# Substitutions in a minibinder against a Halobacteriovorax heavy-metal-associated domain protein

The target is a heavy-metal-associated domain-containing protein from Halobacteriovorax.

Target sequence: MKKIILLLTFLISVSIQADNTVTKDYYVKGMTCGGCILGVKVALKKAEGVQFLDQNVSVGIARIKFNEKQYNGEETDCNASRAIEKYTEYKVFLDKAHKKLACNQL

Its site centers on a helix bearing small residues (Gly34, Gly35, Cys36, Gly39), hydrophobic ones (Leu38, Val42) and lysines (Lys41, Lys45, Lys46). A second stretch, Lys86 to Tyr90, lies alongside. The binder has 88 residues and meets this site with its second and third helices.

Starting binder: SMEEEFRRRFLRRLREQGGELSEADLEAMARIFLRIIRSEFEDAMRRRPLSPEEAERAMERIFEDVLEDFEEEFREFMREERRRRQHQ

Structure prediction before any mutation:
Amino acid sequence: MKKIILLLTFLISVSIQADNTVTKDYYVKGMTCGGCILGVKVALKKAEGVQFLDQNVSVGIARIKFNEKQYNGEETDCNASRAIEKYTEYKVFLDKAHKKLACNQL
Amino acid sequence: SMEEEFRRRFLRRLREQGGELSEADLEAMARIFLRIIRSEFEDAMRRRPLSPEEAERAMERIFEDVLEDFEEEFREFMREERRRRQHQ
Repeated sequence: MKKIILLLTFLISVSIQADNTVTKDYYVKGMTCGGCILGVKVALKKAEGVQFLDQNVSVGIARIKFNEKQYNGEETDCNASRAIEKYTEYKVFLDKAHKKLACNQL
Repeated sequence: SMEEEFRRRFLRRLREQGGELSEADLEAMARIFLRIIRSEFEDAMRRRPLSPEEAERAMERIFEDVLEDFEEEFREFMREERRRRQHQ
């Protein structure tokens, strides 16, 4: 009885622990045209070190939805930022005012 | 040049799908497209040396793979534009 309850509690905990999602807004300075937006969408698909559930890119903002396994904090922010900056030369920020670069590393 | 040829092929493929992106938008897409394929080709060359024939095949494969992604995003854009116009 107690061993069965412990197994069920353990299994319920693992099963109930669904993957949480993280939505990140990357503010892309200069992304104001439709062709630029489509280009950024493709750039993110080709990015090394960036996997995501969904993206919604619009004027000045790349909104990316990650599960917990796909988001590794600053490393992921840098990989996404680097992909956008490399292919478009737009600078990428974590804030709307463009004061905090998404990647402060090389 | 090779880049000019790829640019013309890219634009032809997108124009064949229809839709109403401005010429400025198409040019912006082409510019980003060329940077992506150049970067992916450079990455392929860094992973291992390629003979001239292997390099040519790799570049064509990269061209088609990246173009497919652009065509997919362009088709989605056109669907959204048609839906928006029907609900004006």

All structures and outcomes here are computed predictions, with no laboratory measurement behind them. Each trial modifies the best design so far, called the parent, and its substitutions carry forward only if they improve on it.

## Trial 1: Ile36 to serine, Asp43 to asparagine

Helix 2 receives serine in place of Ile36, which rests against target Tyr87, and asparagine in place of Asp43, which sits near the like-charged target Glu48. Relative to the parent, the pair is predicted to be highly detrimental to binding.

Ser36 still meets Tyr87 and Asn43 removes the repulsion, but binder hydrogen bonds to target Gly34 and Lys86 disappear. Lost hydrophobic bulk at position 36 is a plausible cause, though neither substitution is tested alone.

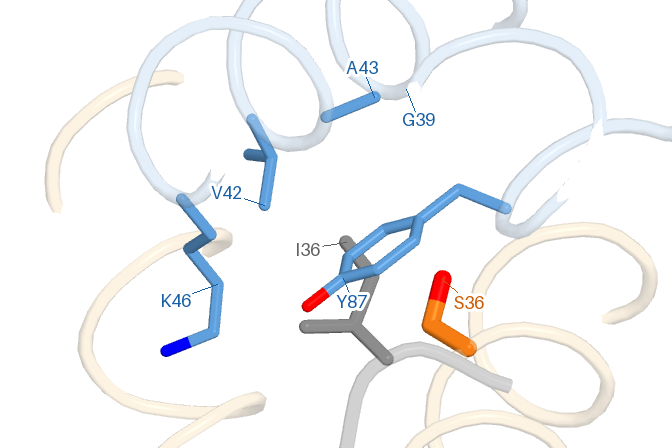
Serine in place of Ile36 near target Val42, Lys46 and Tyr87, with the old side chain gray, the new one orange and target residues blue. Only one of the repeated predictions is pictured each time, with dashes for its possible hydrogen bonds; only those that persist from model to model count as bonds in the text.

## Trial 2: Phe77 to tyrosine

Helix 3 takes tyrosine in place of Phe77, which lies against target Leu38. The change seems to do little for predicted binding.

Tyr77 only grazes the leucine, suggesting that close packing here is not critical.

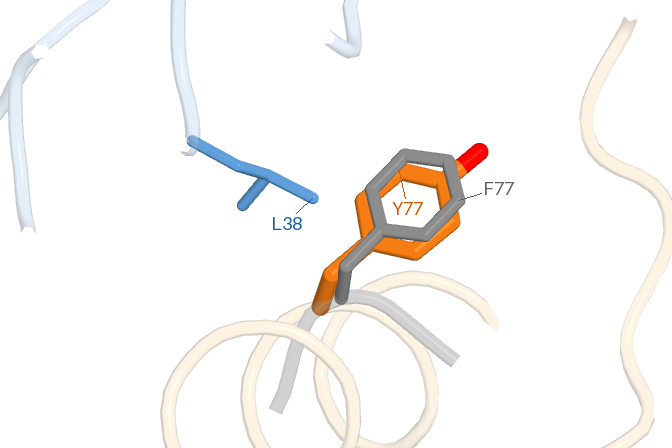
Tyrosine in place of Phe77, beside target Leu38.

## Trial 3: Asp25 to serine

Serine goes in place of Asp25, a helix 2 residue that sits against target Gly34 and Gly35 and hydrogen-bonds to their backbone. This leaves modelled binding about as it is.

Ser25 gives up the packing but keeps the bonds to both glycines, which may matter more than the charge.

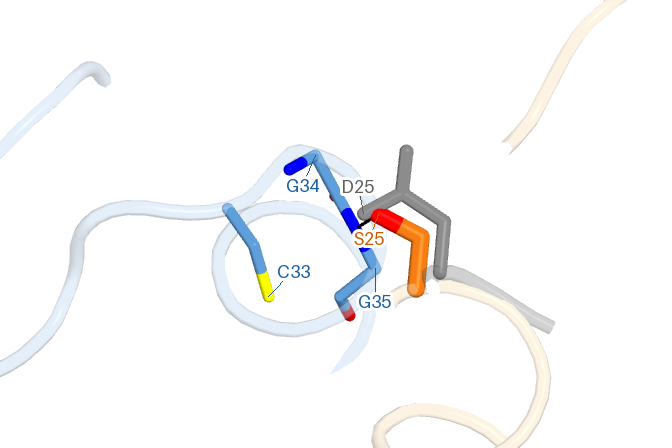
Serine in place of Asp25, with target Cys33, Gly34 and Gly35.

## Trial 4: Ile32 to tyrosine

This trial puts tyrosine in place of Ile32, which contacts target Gly39 and Thr88 from helix 2. Taken on its own, it appears to strongly disfavor binding in the prediction.

The ring additionally reaches target Gly35, Cys36 and Tyr90, hydrogen-bonding to the last, while binder Glu40 loses its salt bridge to target Lys46. Despite its wider reach, tyrosine may be too bulky to let the helices seat well.

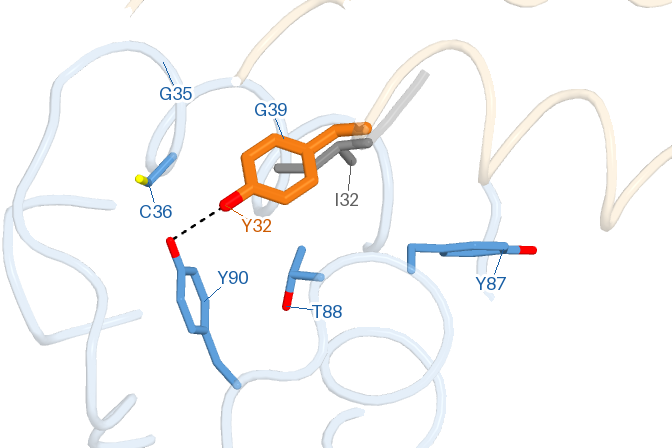
Tyrosine in place of Ile32, among target Gly35, Cys36, Gly39, Thr88 and Tyr90.

## Trial 5: Ala28 to valine, Glu40 to glutamine

Helix 2 takes valine in place of Ala28, which skims target Cys33, Gly35 and Cys36, and glutamine in place of Glu40, which forms a salt bridge with target Lys46. The pair is expected to benefit binding, and this design becomes the parent.

Val28 settles against both cysteines. Gln40 gives up the salt bridge, but binder Ile36 and Val66 now contact Lys46, and Ile36 also reaches target Val42. Better hydrophobic filling could explain the gain, though the credit cannot be divided.

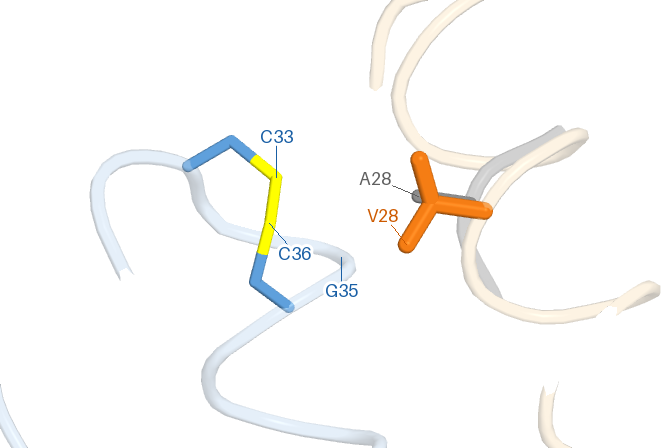
Valine in place of Ala28, with target Cys33, Gly35 and Cys36.

## Trial 6: Phe70 to tyrosine

Tyrosine goes in place of Phe70, the helix 3 ring covering target Gly39 and Val42. The change seems to hurt predicted binding.

Tyr70 keeps both contacts, and binder Asp25 eases away from target Gly34. The contacts offer little explanation, although a hydroxyl may be costly in this nonpolar spot.

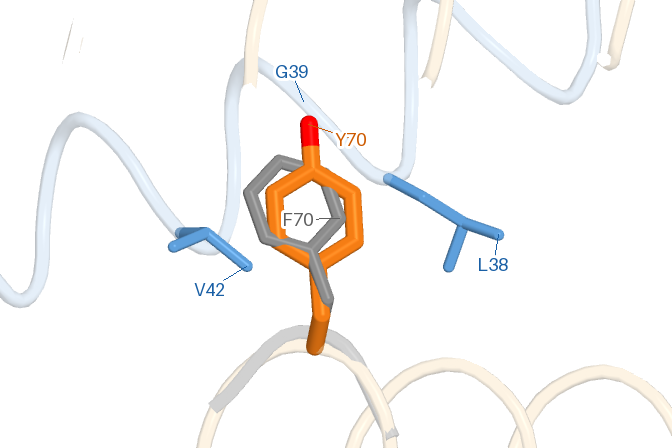
Tyrosine in place of Phe70, with target Leu38, Gly39 and Val42.

## Trial 7: Ser39 to glutamine

Helix 2 receives glutamine in place of Ser39, which hydrogen-bonds to target Lys86 and touches target Tyr87. This strengthens modelled binding, and Gln39 joins Val28 and Gln40 in the parent.

Gln39 drops the hydrogen bond and lies along both residues. Binder Gln40 now meets Tyr87, and binder Asp43 forms a salt bridge with Lys86, while binder Ile36 and Val66 ease off target Lys46. The longer side chain probably fits this edge of the site more closely.

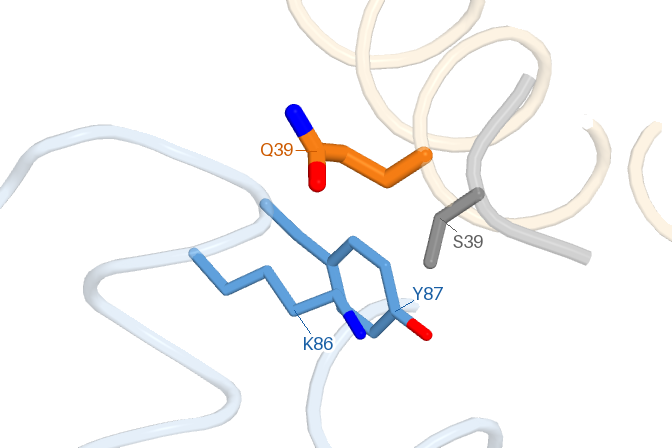
Glutamine in place of Ser39, beside target Lys86 and Tyr87.

## Trial 8: Arg35 to leucine

Leucine goes in place of Arg35 on helix 2. The arginine touches target Tyr87, forms a salt bridge with target Glu89 and hydrogen-bonds to the backbone of target Lys86. By itself, the substitution is predicted to disfavor binding.

Leu35 contacts target Tyr87, Thr88 and Glu89 but can make neither polar interaction. Nonpolar contact appears to be a poor exchange for them.

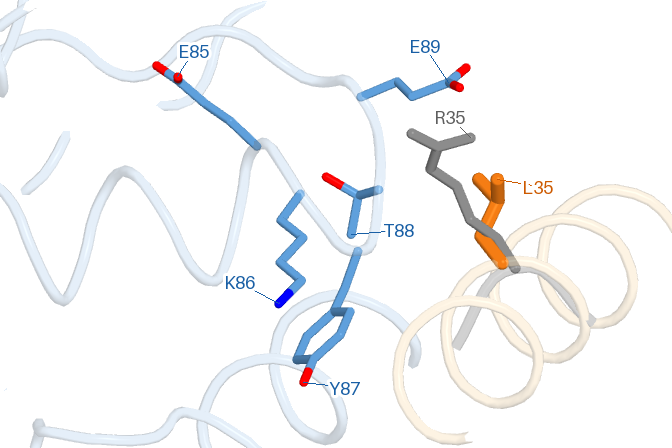
Leucine in place of Arg35, with target Lys86, Tyr87, Thr88 and Glu89.

## Trial 9: Asp25 to glutamate

This trial puts glutamate in place of Asp25, the backbone partner of target Gly34 and Gly35. Relative to the parent, it is expected to be neutral for binding.

Glu25 keeps the hydrogen bond to Gly34 and leans on target Cys33, while binder Leu21 reaches Gly34. These contacts may offset the lost bond to Gly35.

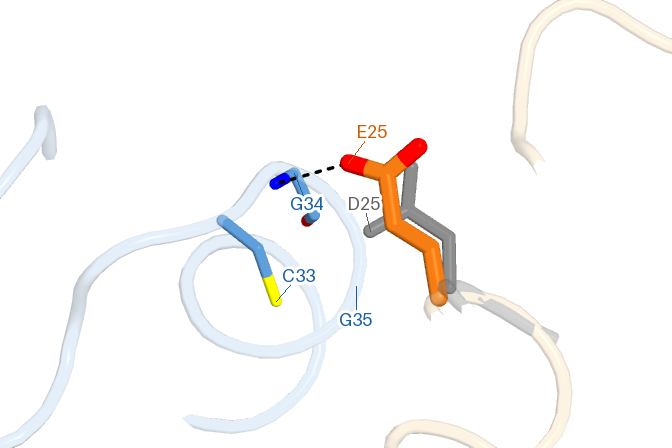
Glutamate in place of Asp25, with target Cys33, Gly34 and Gly35.

## Trial 10: Arg35 to tyrosine, Asp65 to glutamate

The binder takes tyrosine in place of Arg35, which pairs with target Glu89, and glutamate in place of Asp65, which pairs with target Lys46 from helix 3. Together they seem to hurt predicted binding badly.

Tyr35 hydrogen-bonds to Glu89, but both salt bridges are gone, as are the bonds from binder Asp25 to the target backbone. Lost charge pairing is a likely cause, and either substitution could contribute.

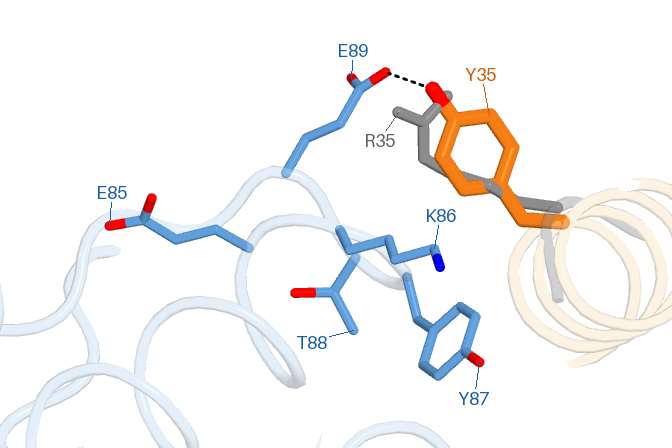
Tyrosine in place of Arg35, with target Lys86, Tyr87 and Glu89.

## Trial 11: Glu73 to proline

Helix 3 receives proline in place of Glu73, which forms salt bridges with target Lys41 and Lys45. This weakens modelled binding.

Pro73 touches Lys41 but cannot pair with either charge. Proline may also distort the helix, which would fit binder Asp69 and Phe70 losing contact with target Val42 and Gly39, respectively.

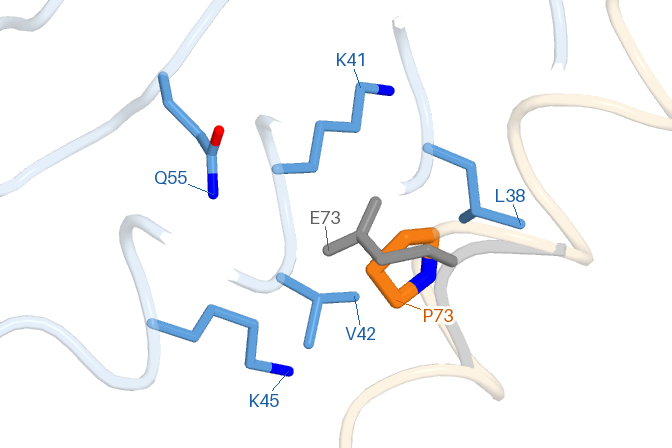
Proline in place of Glu73, with target Lys41, Val42 and Lys45.

## Trial 12: Asp25 to alanine, Gln40 to lysine

Alanine goes in place of Asp25, which bonds to target Gly34 and Gly35, and lysine in place of Gln40, which rests on target Tyr87. Taken together, they appear to strongly disfavor binding in the prediction.

Ala25 has no side-chain group for hydrogen bonding. Lys40 bonds to the backbone of target Lys46 but brings positive charge beside that lysine. Either feature could be responsible.

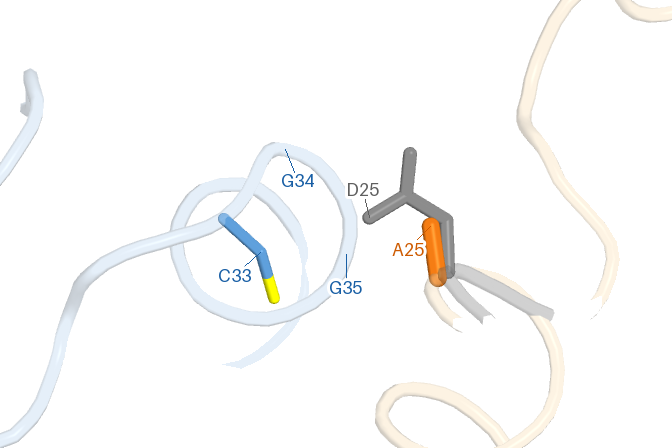
Alanine in place of Asp25, with target Cys33, Gly34 and Gly35.

## Trial 13: Phe77 to tyrosine

Tyrosine in place of Phe77 is now tried in the current parent, where the phenylalanine still contacts target Leu38. It is predicted to be neutral for binding.

This time Tyr77 stays against the leucine, so either ring seems acceptable.

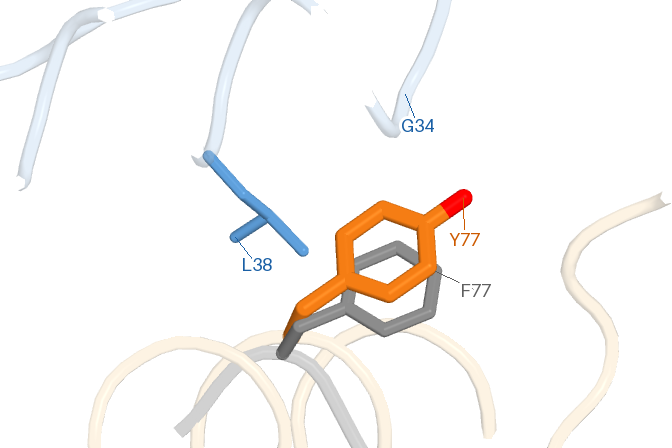
Tyrosine in place of Phe77, with target Gly34 and Leu38.

## Trial 14: Val66 to aspartate, Asp69 to tryptophan

Helix 3 takes aspartate in place of Val66, which brushes target Val42 and Lys46, and tryptophan in place of Asp69, which contacts target Val42 and Lys45 and pairs with Lys46. The changes seem to hurt computed binding severely.

Asp66 takes over the salt bridge, and Trp69 spreads across all three target residues. On helix 2, Ile36 loses target Val42 and Gln40 loses target Tyr87. A partly buried charge or a wedging ring might be the cause.

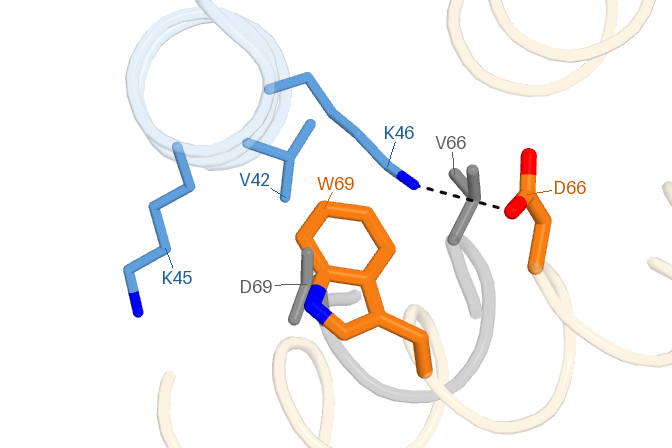
Aspartate in place of Val66 and tryptophan in place of Asp69, with target Val42, Lys45 and Lys46.

## Trial 15: Ile36 to methionine

Methionine goes in place of Ile36, which touches target Val42 and Tyr87. This leaves predicted binding essentially unchanged.

Met36 keeps both contacts and adds target Ala43 and Lys46. A sizeable hydrophobic side chain seems sufficient here, with no clear reward for extra reach.

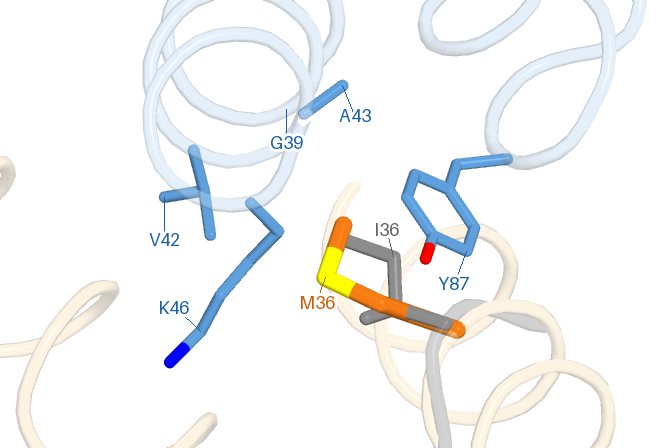
Methionine in place of Ile36, among target Val42, Ala43, Lys46 and Tyr87.

## Trial 16: Arg48 to glutamate

A binder loop receives glutamate in place of Arg48, which has no lasting contact with the target. Taken on its own, the substitution appears binding-neutral in the model.

Glu48 also stays clear of the target, probably explaining why the charge reversal is tolerated.

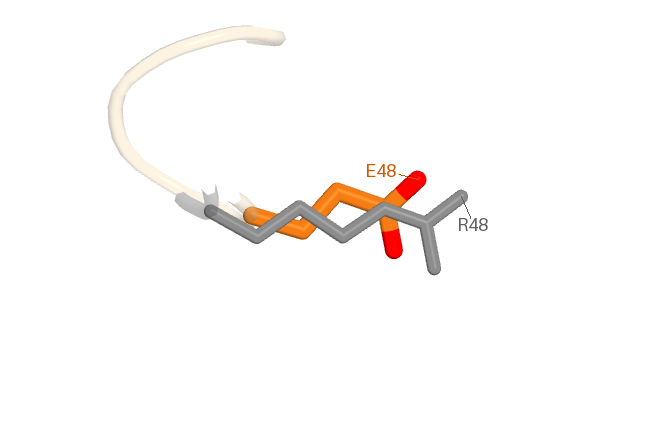
Glutamate in place of Arg48, with no target residue near enough to show.

## Trial 17: Arg31 to glutamate

Helix 2 takes glutamate in place of Arg31, which only skims target Thr88, Glu89 and Tyr90. Relative to the parent, this is expected to be highly detrimental to binding.

Glu31 makes no consistent target contact, and binder Asp25 and Arg35 lose their hydrogen bonds to the target backbone. Repulsion from Glu89 may shift the helix, so charge could matter even where contact is slight.

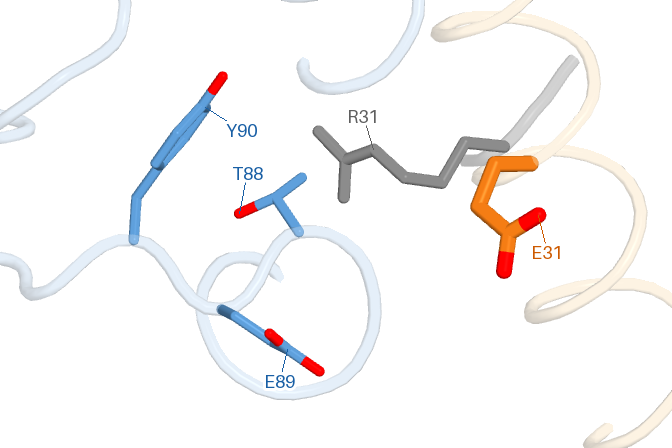
Glutamate in place of Arg31, near target Thr88, Glu89 and Tyr90.

## Trial 18: Ile32 to valine

Valine goes in place of Ile32, which sits on target Gly39 and Thr88. The change seems to hurt predicted binding greatly.

Val32 keeps both contacts and adds target Tyr87, but binder Val28, Gln40 and Asp43 lose interactions with target Cys33, Tyr87 and Lys86, respectively. Since the larger tyrosine also fares badly, this position probably needs a close match in size and shape.

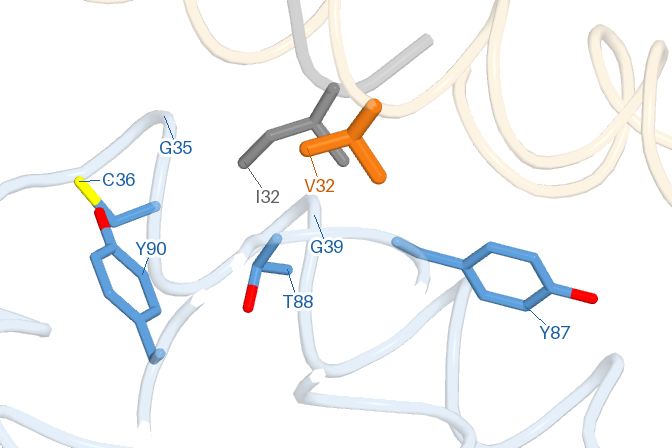
Valine in place of Ile32, with target Gly39, Tyr87 and Thr88.

## Trial 19: Val28 to leucine, Val66 to glutamine

The binder takes leucine in place of Val28, which contacts target Cys33 and Cys36, and glutamine in place of Val66, which grazes target Val42 and Lys46. The pair sharply weakens modelled binding.

Leu28 still meets both cysteines and Gln66 hydrogen-bonds to Lys46. However, binder Asp25 loses its bond to target Gly34, and binder Ile32 leaves target Thr88. Crowding at position 28 or polarity at 66 could be responsible.

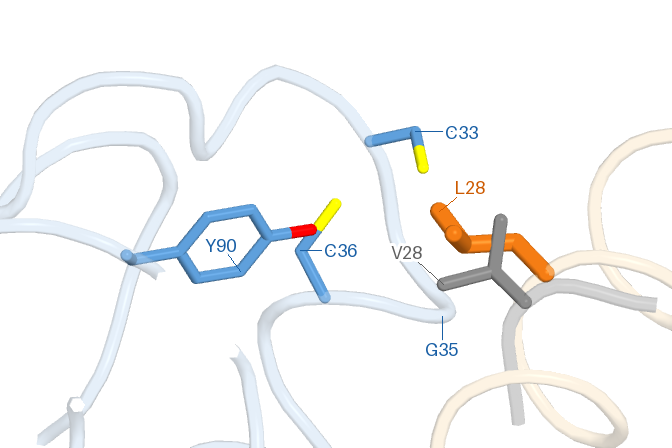
Leucine in place of Val28, with target Cys33, Gly35, Cys36 and Tyr90.

## The resulting design

The best design comes from trial 7, with valine in place of Ala28, glutamine in place of Ser39 and glutamine in place of Glu40. It is predicted to bind far better than the starting binder, and its interface is modelled with confidence.

Final binder: SMEEEFRRRFLRRLREQGGELSEADLEVMARIFLRIIRQQFEDAMRRRPLSPEEAERAMERIFEDVLEDFEEEFREFMREERRRRQHQ

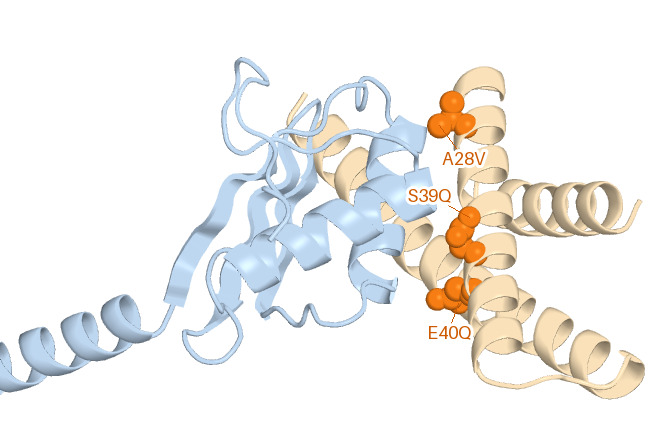
The final complex, with the target pale blue, the binder pale orange and the side chains that differ from the start as orange spheres.

## What this target wants from a binder

The predictions favor a closely fitted hydrophobic center. On the binder, that means isoleucine at 32 and phenylalanine at 70 over target Gly39, and isoleucine or methionine at 36 against target Val42 and Tyr87. Valine at 28 beside the target cysteines is favored together with glutamine at 40, and glutamine at 39 helps as a single substitution.

Around that center, they favor polar partners. Binder position 25 accepts aspartate, serine or glutamate, all of which hydrogen-bond to the target's glycine backbone. Binder Arg31 and Arg35 suit the area around target Glu89, while binder Asp65, Asp69, Glu72 and Glu73 pair with the target lysines. Position 77 accepts phenylalanine or tyrosine, and loop position 48 tolerates either charge.

The predictions argue against resizing binder Ile32, adding a hydroxyl to Phe70, making position 31 acidic, removing the charge at 35 or putting proline at 73. Serine at 36, leucine at 28, alanine at 25, lysine at 40, glutamate at 65, polar residues at 66 and tryptophan at 69 are also suspect, though each appears only in a pair. Added contacts are a poor guide when they come at the expense of the existing fit.